# Nanobody replacements against a nuclear transport factor 2 family protein

The target was a nuclear transport factor 2 family protein from Actinomycetes, possibly a single domain of it.

Target sequence: MTAVATEADARVQESVRRFVAYCETGATEGLFAPDVFADITLPHWRIHVQGAEALISAKNGMHPPGGRTRVEKVLAGPTGYTLKVEERWEDGGQQWYCREAFLVDLDDEGRVTELSVYCTGDWDEALVARHGEAVSLLRP

Starting nanobody, numbered sequentially along the chain: QVQLQESGGGLVQAGGSLRLSCAASGSIANVIKATWYRQAPGKQREWVATMMIDGHLTYASSVEGRFTLSRDNAKNTVYLQMNSLKPEDTAVYYCNLNLIPGTYWGQGTQVTVSS

This is the structural model for those sequences.
Amino acid sequence: MTAVATEADARVQESVRRFVAYCETGATEGLFAPDVFADITLPHWRIHVQGAEALISAKNGMHPPGGRTRVEKVLAGPTGYTLKVEERWEDGGQQWYCREAFLVDLDDEGRVTELSVYCTGDWDEALVARHGEAVSLLRP
Amino acid sequence: QVQLQESGGGLVQAGGSLRLSCAASGSIANVIKATWYRQAPGKQREWVATMMIDGHLTYASSVEGRFTLSRDNAKNTVYLQMNSLKPEDTAVYYCNLNLIPGTYWGQGTQVTVSS
């Protein structure tokens, strides 16, 4: 055992679990503070979203729930965490893929109050296939 | 809050063209994502084309080269120009706009392509 768990670590672990569950199922209980603020960077654009209702609507519209979210890395800090993920989802008979990083601040109740999103863009099946043919990753 | 109305569908012979319109009751200048889907009877809804807020356009392989997305912000309208239509393109076409703070669907417009 290389670290002693704390209440802060427990809040981070629970928030990560809820975030992944949200991406996979759409369940939002306890995840966002009502007044959460999100700063979202897309490949060529930047937007702000204020409030949990608006953020849930934006995220669901961009990446519908029902897919799979693989956690690549969590870096915990004193007030929140960084979360790197791969998301895969189905929409319109098409399989979609995206890699993202989230920088997350939590309140004392473990709800997300601030969220920075760095999104690499959504890949359709054709792009995923073309990338797999053109690029050999050294670490898959 | 925001209402969408699709129009421009109809009956057309194979090889013909149609332009579908998705007219919004409010501004579309800040739409995050505009997507057209289609659904033929007894089939799953199929993704057709997406326009991102930065202007990036992507198309399903079945329609690429034949269909073109565009928008006119002054008219609050997104368009799908459909050329070289095939019987396989027969479906109800739906427009979806992801606008902060909401995501909105139209009621759909029927496209029927006869051989």

All structures and outcomes here were computed rather than measured, with each effect inferred by comparing predicted interfaces.

## K33R, I53E and P101E

Together, K33R, I53E and P101E left the binder's predicted hold on the target far looser than that of the baseline, the best design so far. In CDR1, R33 kept the lysine's hydrogen bond to the backbone of target M62 and added a salt bridge to target D122. In CDR2, E53 lay against target P43, H44 and W45, where isoleucine had met only W45. In CDR3, E101 lost the proline's contacts with target A54 and S57.

The pose also shifted, and binder W47 came away from target W96. Burying charge is costly, so glutamate may have suited the ring-rich patch poorly. The starting design remained the baseline.

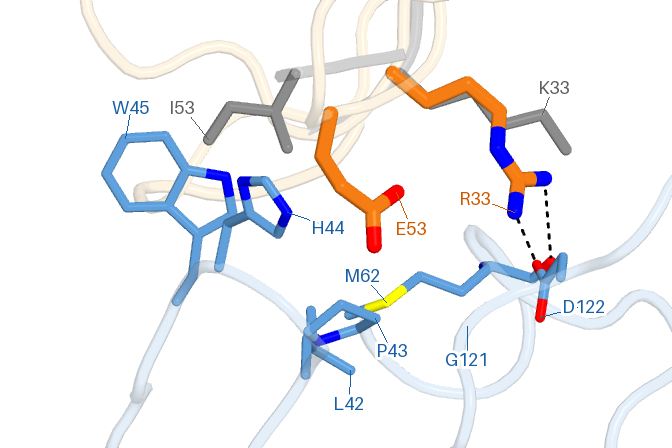
I53E and K33R near target H44, W45, M62 and D122, with the old binder laid onto the new pose, old side chains in gray, new ones in orange and target residues in blue. The close-ups each come from a single predicted structure, whose polar contacts are dashed; the description keeps to bonds found in a majority of the models.

## D54Y, T58S and N98V

The binder bearing D54Y, T58S and N98V was predicted to stick to the target better than the baseline. In CDR2, D54 had rested against target H44 and W45. Y54 instead reached target L42, P43 and G121 and hydrogen-bonded to the backbone of D122. Tyrosine suits such a site because it combines a broad nonpolar face with a polar tip.

Binder T58 had made no steady contact, whereas S58 met target W96 and hydrogen-bonded to target D124. In CDR3, V98 gave up the asparagine's hydrogen bond to the backbone of target A58 but stayed against target G61. Binder K33 and M52 also settled against target M62. The credit could not be divided, and all three replacements entered the baseline.

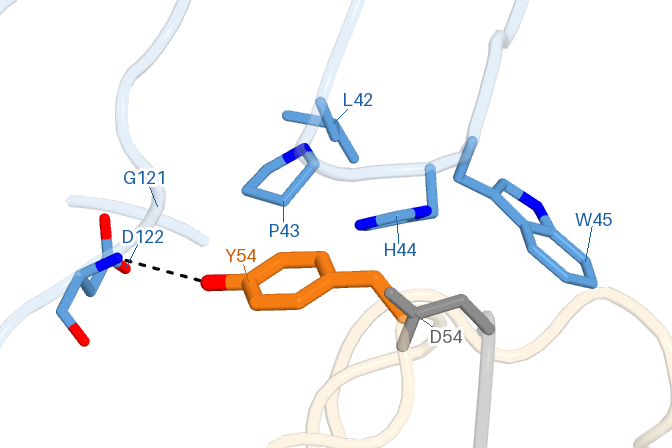
D54Y with target L42, P43, H44, W45, G121 and D122.

## S58K, I100W and G102F

The mutant with S58K, I100W and G102F looked like a step backward in the predictions. K58 stayed beside target W96 and D124 but lost the serine's hydrogen bond. In CDR3, W100 kept the isoleucine's contacts with target I47 and V49, reached I40 and A58, and hydrogen-bonded to the backbone of H48. F102 leaned on target A54 and S57, while the glycine's backbone bond to S57 gave way to one from binder P101.

Broader contact did not bring a better result. The lost bond to target D124 or strain from the bulky rings may have outweighed it, and the baseline was kept.

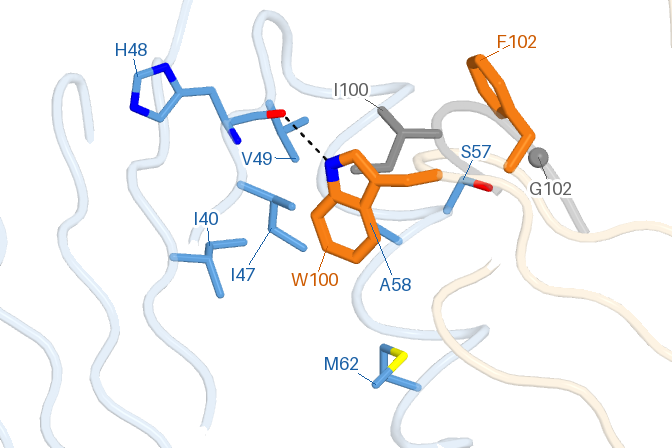
I100W and G102F with target I40, I47, H48, V49, S57 and A58.

## I32V, Y54L and G102L

For the variant with I32V, Y54L and G102L, we would have expected binding far weaker than the baseline's. In CDR1, the shorter V32 kept target I47 but no longer reached M62. L54 fell back to target H44 and W45, giving up all the tyrosine's contacts. L102 only grazed target S57, to which the glycine's backbone had bonded.

Binder M52 also lost target M62, and binder I100 traded target V49 for A58. New backbone bonds from binder P101 apparently did not compensate, and nothing was carried forward.

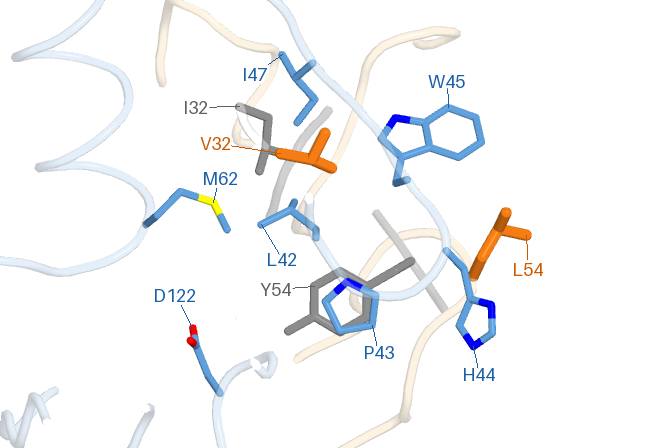
Y54L and I32V with target L42, P43, H44, W45, I47, M62 and D122.

## I53Y and V98N

The variant with I53Y and V98N bound the target far worse in the model. Y53 only brushed target W45, against which the isoleucine had nestled. N98 still met target G61 but did not recover the hydrogen bond it had made in the starting design, so its polar amide may have been poorly satisfied.

Binder K33 and M52 lost their nonpolar contact with target M62, and binder Y54 lost target G121. Either replacement could have unsettled these neighbors. The baseline stood.

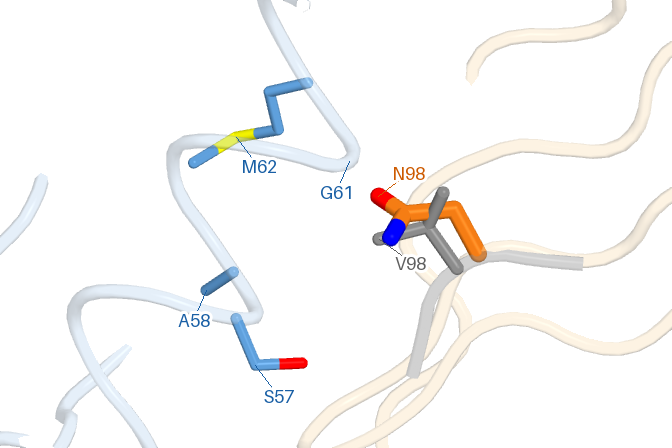
V98N with target S57, A58, G61 and M62.

## K33T and Y54L

K33T with Y54L gave a large loss in predicted affinity. The mutant could not be placed reliably on the target, so its contacts could not be read. In the baseline, K33 had lain along target M62 and hydrogen-bonded to the backbones of G61 and M62, a reach that threonine lacks. Leucine likewise could not supply the bond from Y54 to target D122. Removing both anchors plausibly explained the result, and neither replacement was kept.

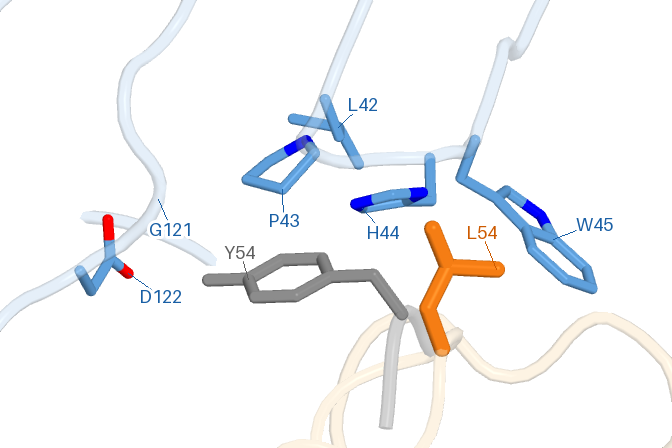
Y54L with target L42, P43, G121 and D122, the variant laid onto the earlier design's pose.

## T50W, M52V and I53V

The CDR2 replacements T50W, M52V and I53V left the modelled hold looser than the baseline's. W50 kept the threonine's contact with target W96 and added D122. V52 lost the methionine's contact with target M62 and found no other, while V53 met target W45 as isoleucine had. Binder S58 also eased away from target D124.

Valine may have been too short at position 52, or tryptophan may have crowded its neighbors. The baseline did not change.

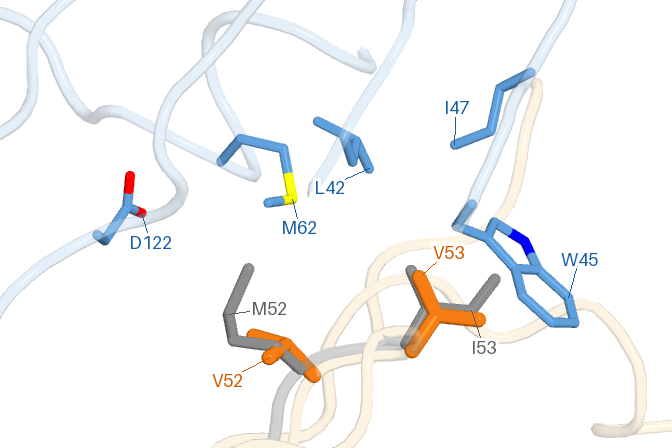
I53V and M52V with target W45, I47, M62 and D122.

## M52F and I53V

The binder bearing M52F and I53V was predicted to stick better than the baseline. Where M52 had touched only target M62, F52 spanned M62, W96 and D122. A large, flat ring seemed well suited to the space between a methionine and a tryptophan. V53 simply preserved the contact with target W45.

The contacts pointed to F52 as the likelier source of the gain, although it was never tested alone. Both replacements joined the baseline.

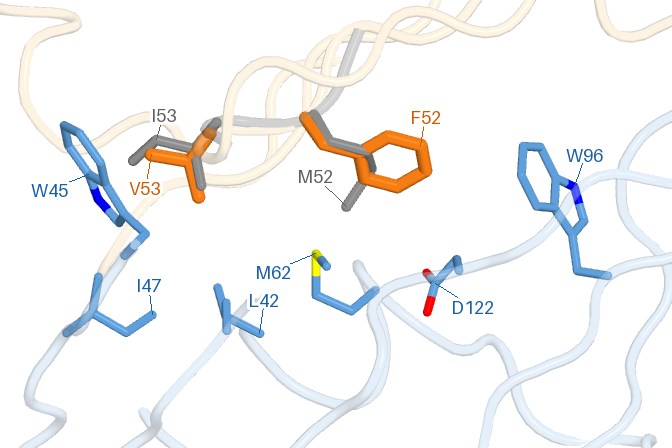
M52F and I53V with target W45, M62, W96 and D122.

## Y54P and V98T

As modelled, the mutant with Y54P and V98T looked like a step backward. P54 sat against target H44 and W45, forfeiting the tyrosine's reach to L42, P43 and G121 and its bond to D122. T98, similar in shape to valine but more polar, still met target G61. The visible loss was at binder position 54, though the added hydroxyl at 98 may also have cost something. The baseline was retained.

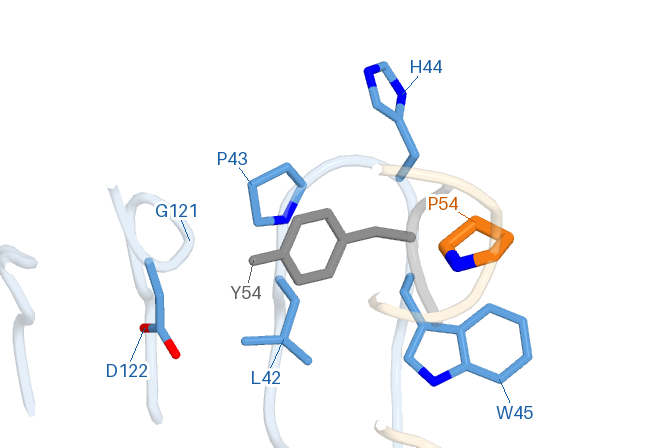
Y54P with target L42, P43, H44, W45, G121 and D122.

## K33M, Y54L and I100F

For the variant with K33M, Y54L and I100F, expected binding was far weaker than the baseline's. No dependable binding arrangement emerged. Methionine approaches lysine in length but lacks the amino group that bonded to the target backbone at G61 and M62, so length alone may not have sufficed. The mutant also lacked Y54 and put a ring where I100 had fitted against target I47 and V49. Blame could not be assigned, and all three were dropped.

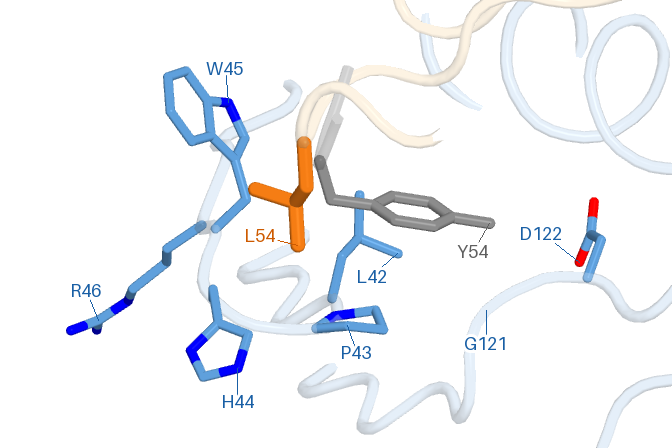
Y54L with target L42, P43, G121 and D122, the variant laid onto the earlier design's pose.

## I32L and P101L

The variant with I32L and P101L was predicted to bind about as well as the baseline. L32 kept target M62 but exchanged I47 for A58, and L101 met target A54 just as proline had. Binder I100 lost target I47 but gained a backbone bond to S57, while binder Y54 picked up target W45. These exchanges seemed to balance, and the baseline stayed.

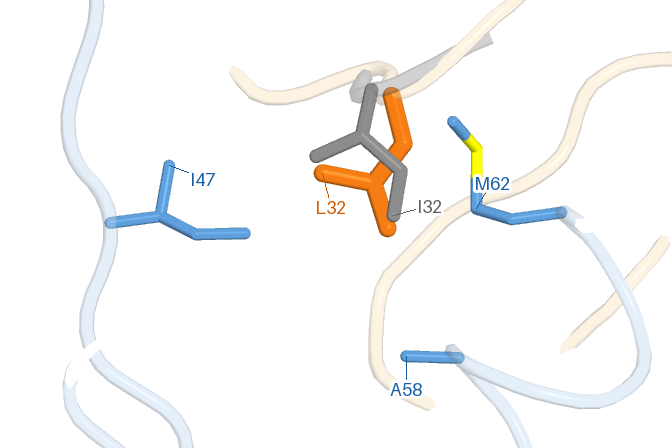
I32L with target I47, A58 and M62.

## I28V, I32L and P101L

The combination of I28V, I32L and P101L gave rough parity in predicted affinity. CDR1 position 28 made no steady target contact as either residue. L32 again moved from target I47 to A58, and binder I100 again lost I47. L101 only skimmed target A54 and S57, which suggested that the proline's close fit to A54 was not essential. None was adopted.

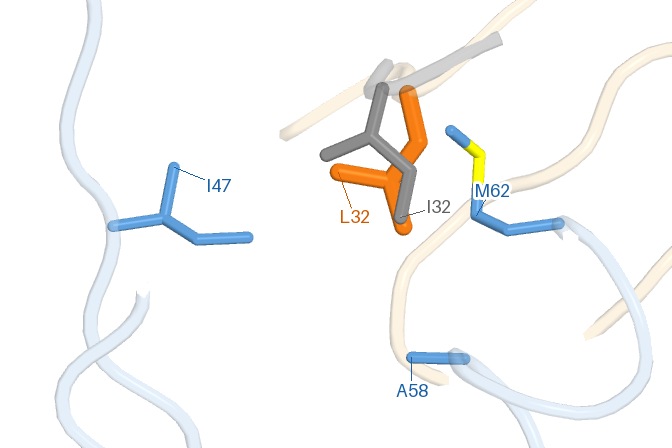
I32L beside target I47, A58 and M62.

## K33W and P101Y

K33W with P101Y left the predicted hold far looser than the baseline's. The model settled on no trustworthy placement. Tryptophan is rigid and bulky, and probably could not reproduce the slender lysine's bonds to the backbone of target G61 and M62. Tyrosine also demanded more room than proline had occupied beside target A54. Either could have disrupted the fit, and both were discarded.

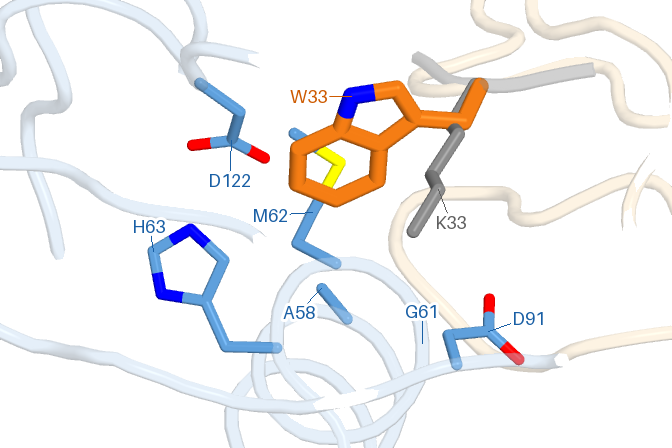
K33W with target G61, M62, H63, D91 and D122, the variant laid onto the earlier design's pose.

## I32L and T103N

The binder bearing I32L and T103N was predicted to stick about as well as the baseline. L32 kept target I47 and M62 and added A58, while binder I100 lost I47. At CDR3 position 103, threonine and asparagine both only grazed target S57 and G61, so this polar swap at the rim probably mattered little. The baseline was unchanged.

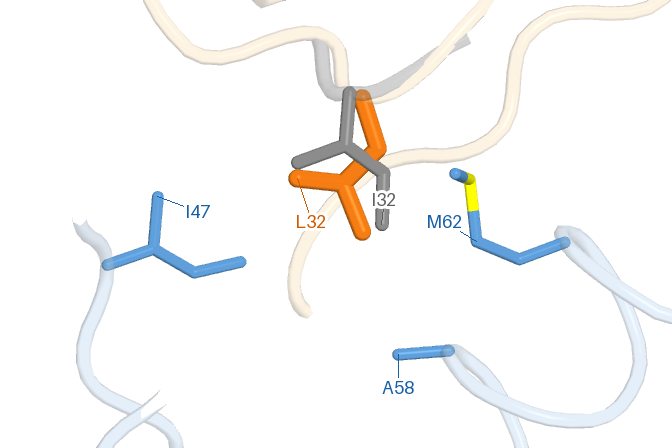
I32L against target I47, A58 and M62.

## A29T and I32L

The mutant with A29T and I32L looked like a wash in the predictions. Neither alanine nor threonine at CDR1 position 29 engaged the target steadily. L32 held target M62 and swapped I47 for A58, with binder I100 also losing I47. One nonpolar contact may simply have stood in for another, and neither replacement was kept.

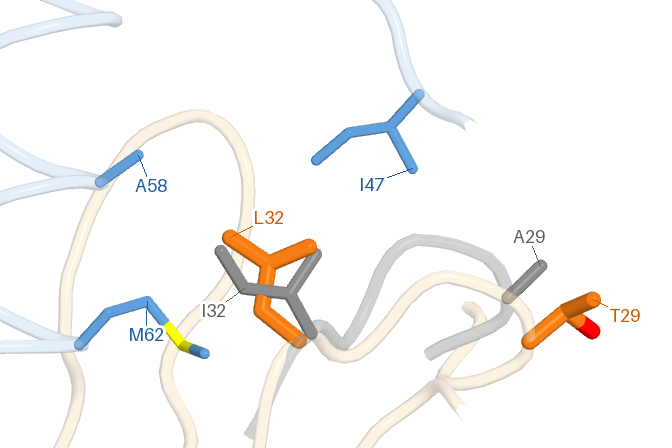
I32L and A29T with target I47, A58 and M62.

## V31I and I32L

For the variant with V31I and I32L, we would have expected binding on par with the baseline's. The extra carbon at CDR1 position 31 found no steady contact, just as valine had found none. L32 again met target A58 and M62 in place of I47 and M62. Binder I100 kept target I47 this time, with no evident benefit, so the baseline remained.

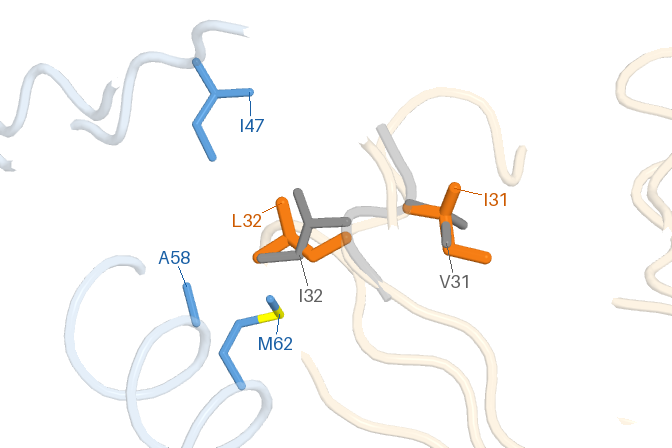
I32L and V31I with target I47, A58 and M62.

## N30D and I32L

The variant with N30D and I32L bound about as well as the baseline in the model. Neither residue at CDR1 position 30 contacted the target steadily, which may be why the new charge was tolerated. L32 added target A58 to I47 and M62. Binder Y54 gained target W45, while binder I100 lost target I47. Neither replacement was carried forward.

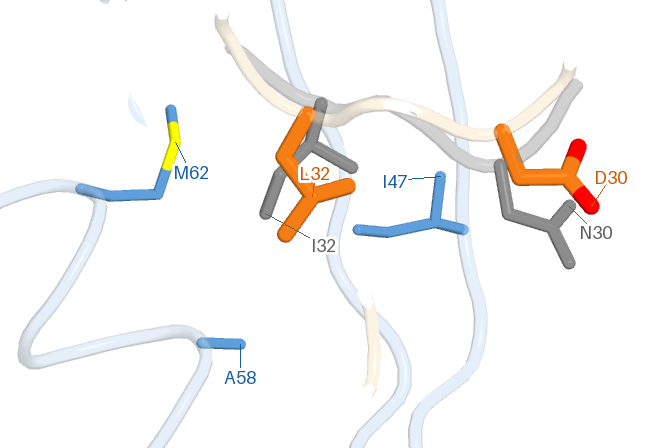
I32L and N30D with target I47, A58 and M62.

## I32M, V53I and Y54I

I32M, V53I and Y54I together gave a loss in predicted affinity. M32 preserved the contacts with target I47 and M62, I53 preserved that with target W45, and binder V98 gained target M62. I54, however, met only target P43 and W45, losing L42, G121 and the hydrogen bond to D122. Removal of the tyrosine was the likeliest cause, and the baseline stood.

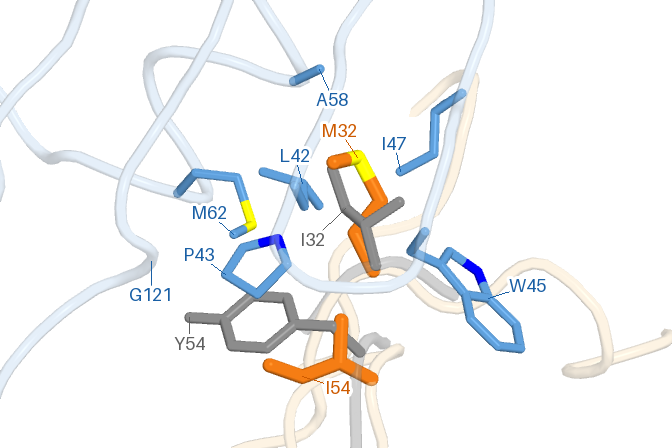
Y54I and I32M with target L42, P43, W45, I47, M62 and G121.

## The final design

The best design overall carried M52F, I53V, D54Y, T58S and N98V. Its interface was modelled confidently, and its predicted binding was far better than that of the start.

Final sequence: QVQLQESGGGLVQAGGSLRLSCAASGSIANVIKATWYRQAPGKQREWVATMFVYGHLSYASSVEGRFTLSRDNAKNTVYLQMNSLKPEDTAVYYCNLVLIPGTYWGQGTQVTVSS

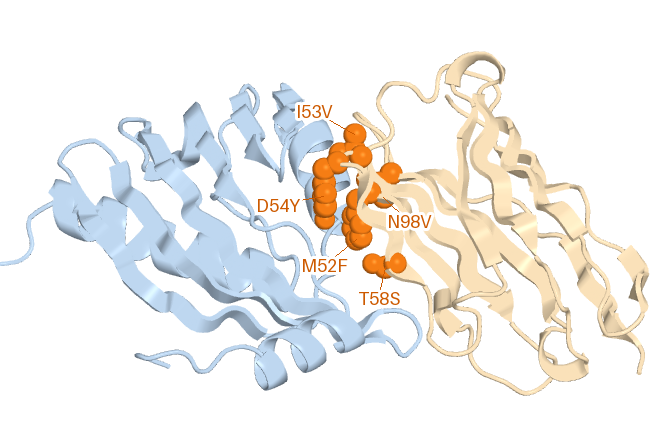
The whole final complex, with the target in pale blue, the binder in pale orange and the side chains that differ from the start as orange spheres.

## What this target wants from a binder

The predictions favored aromatic side chains at two CDR2 positions: phenylalanine at 52, bridging target M62 and W96, and tyrosine at 54, covering target L42, P43 and G121 while bonding to the D122 backbone. They also favored lysine at binder position 33, bonded to the backbone of target G61 and M62. Every mutant that gave up Y54 or K33 fared worse, although each carried other replacements too.

Around these, the favored designs had modest nonpolar residues: isoleucine or leucine at 32 against target M62, valine at 53 against target W45, valine at 98 against target G61, and isoleucine at 100 against target I47 and V49. Binder S58 supplied a hydrogen bond to target D124, and the backbone of binder G102 supplied one to target S57. Framework residues Y37 and W47, never varied, held target D91 and target G92, Q94 and W96, respectively.

With the caution that replacements came in groups, the predictions argued against glutamate or tyrosine at binder position 53, polar residues at 98, and large rings at 50 or 100 to 102. Conservative changes at 28 to 31 and at 103 offered no predicted gain.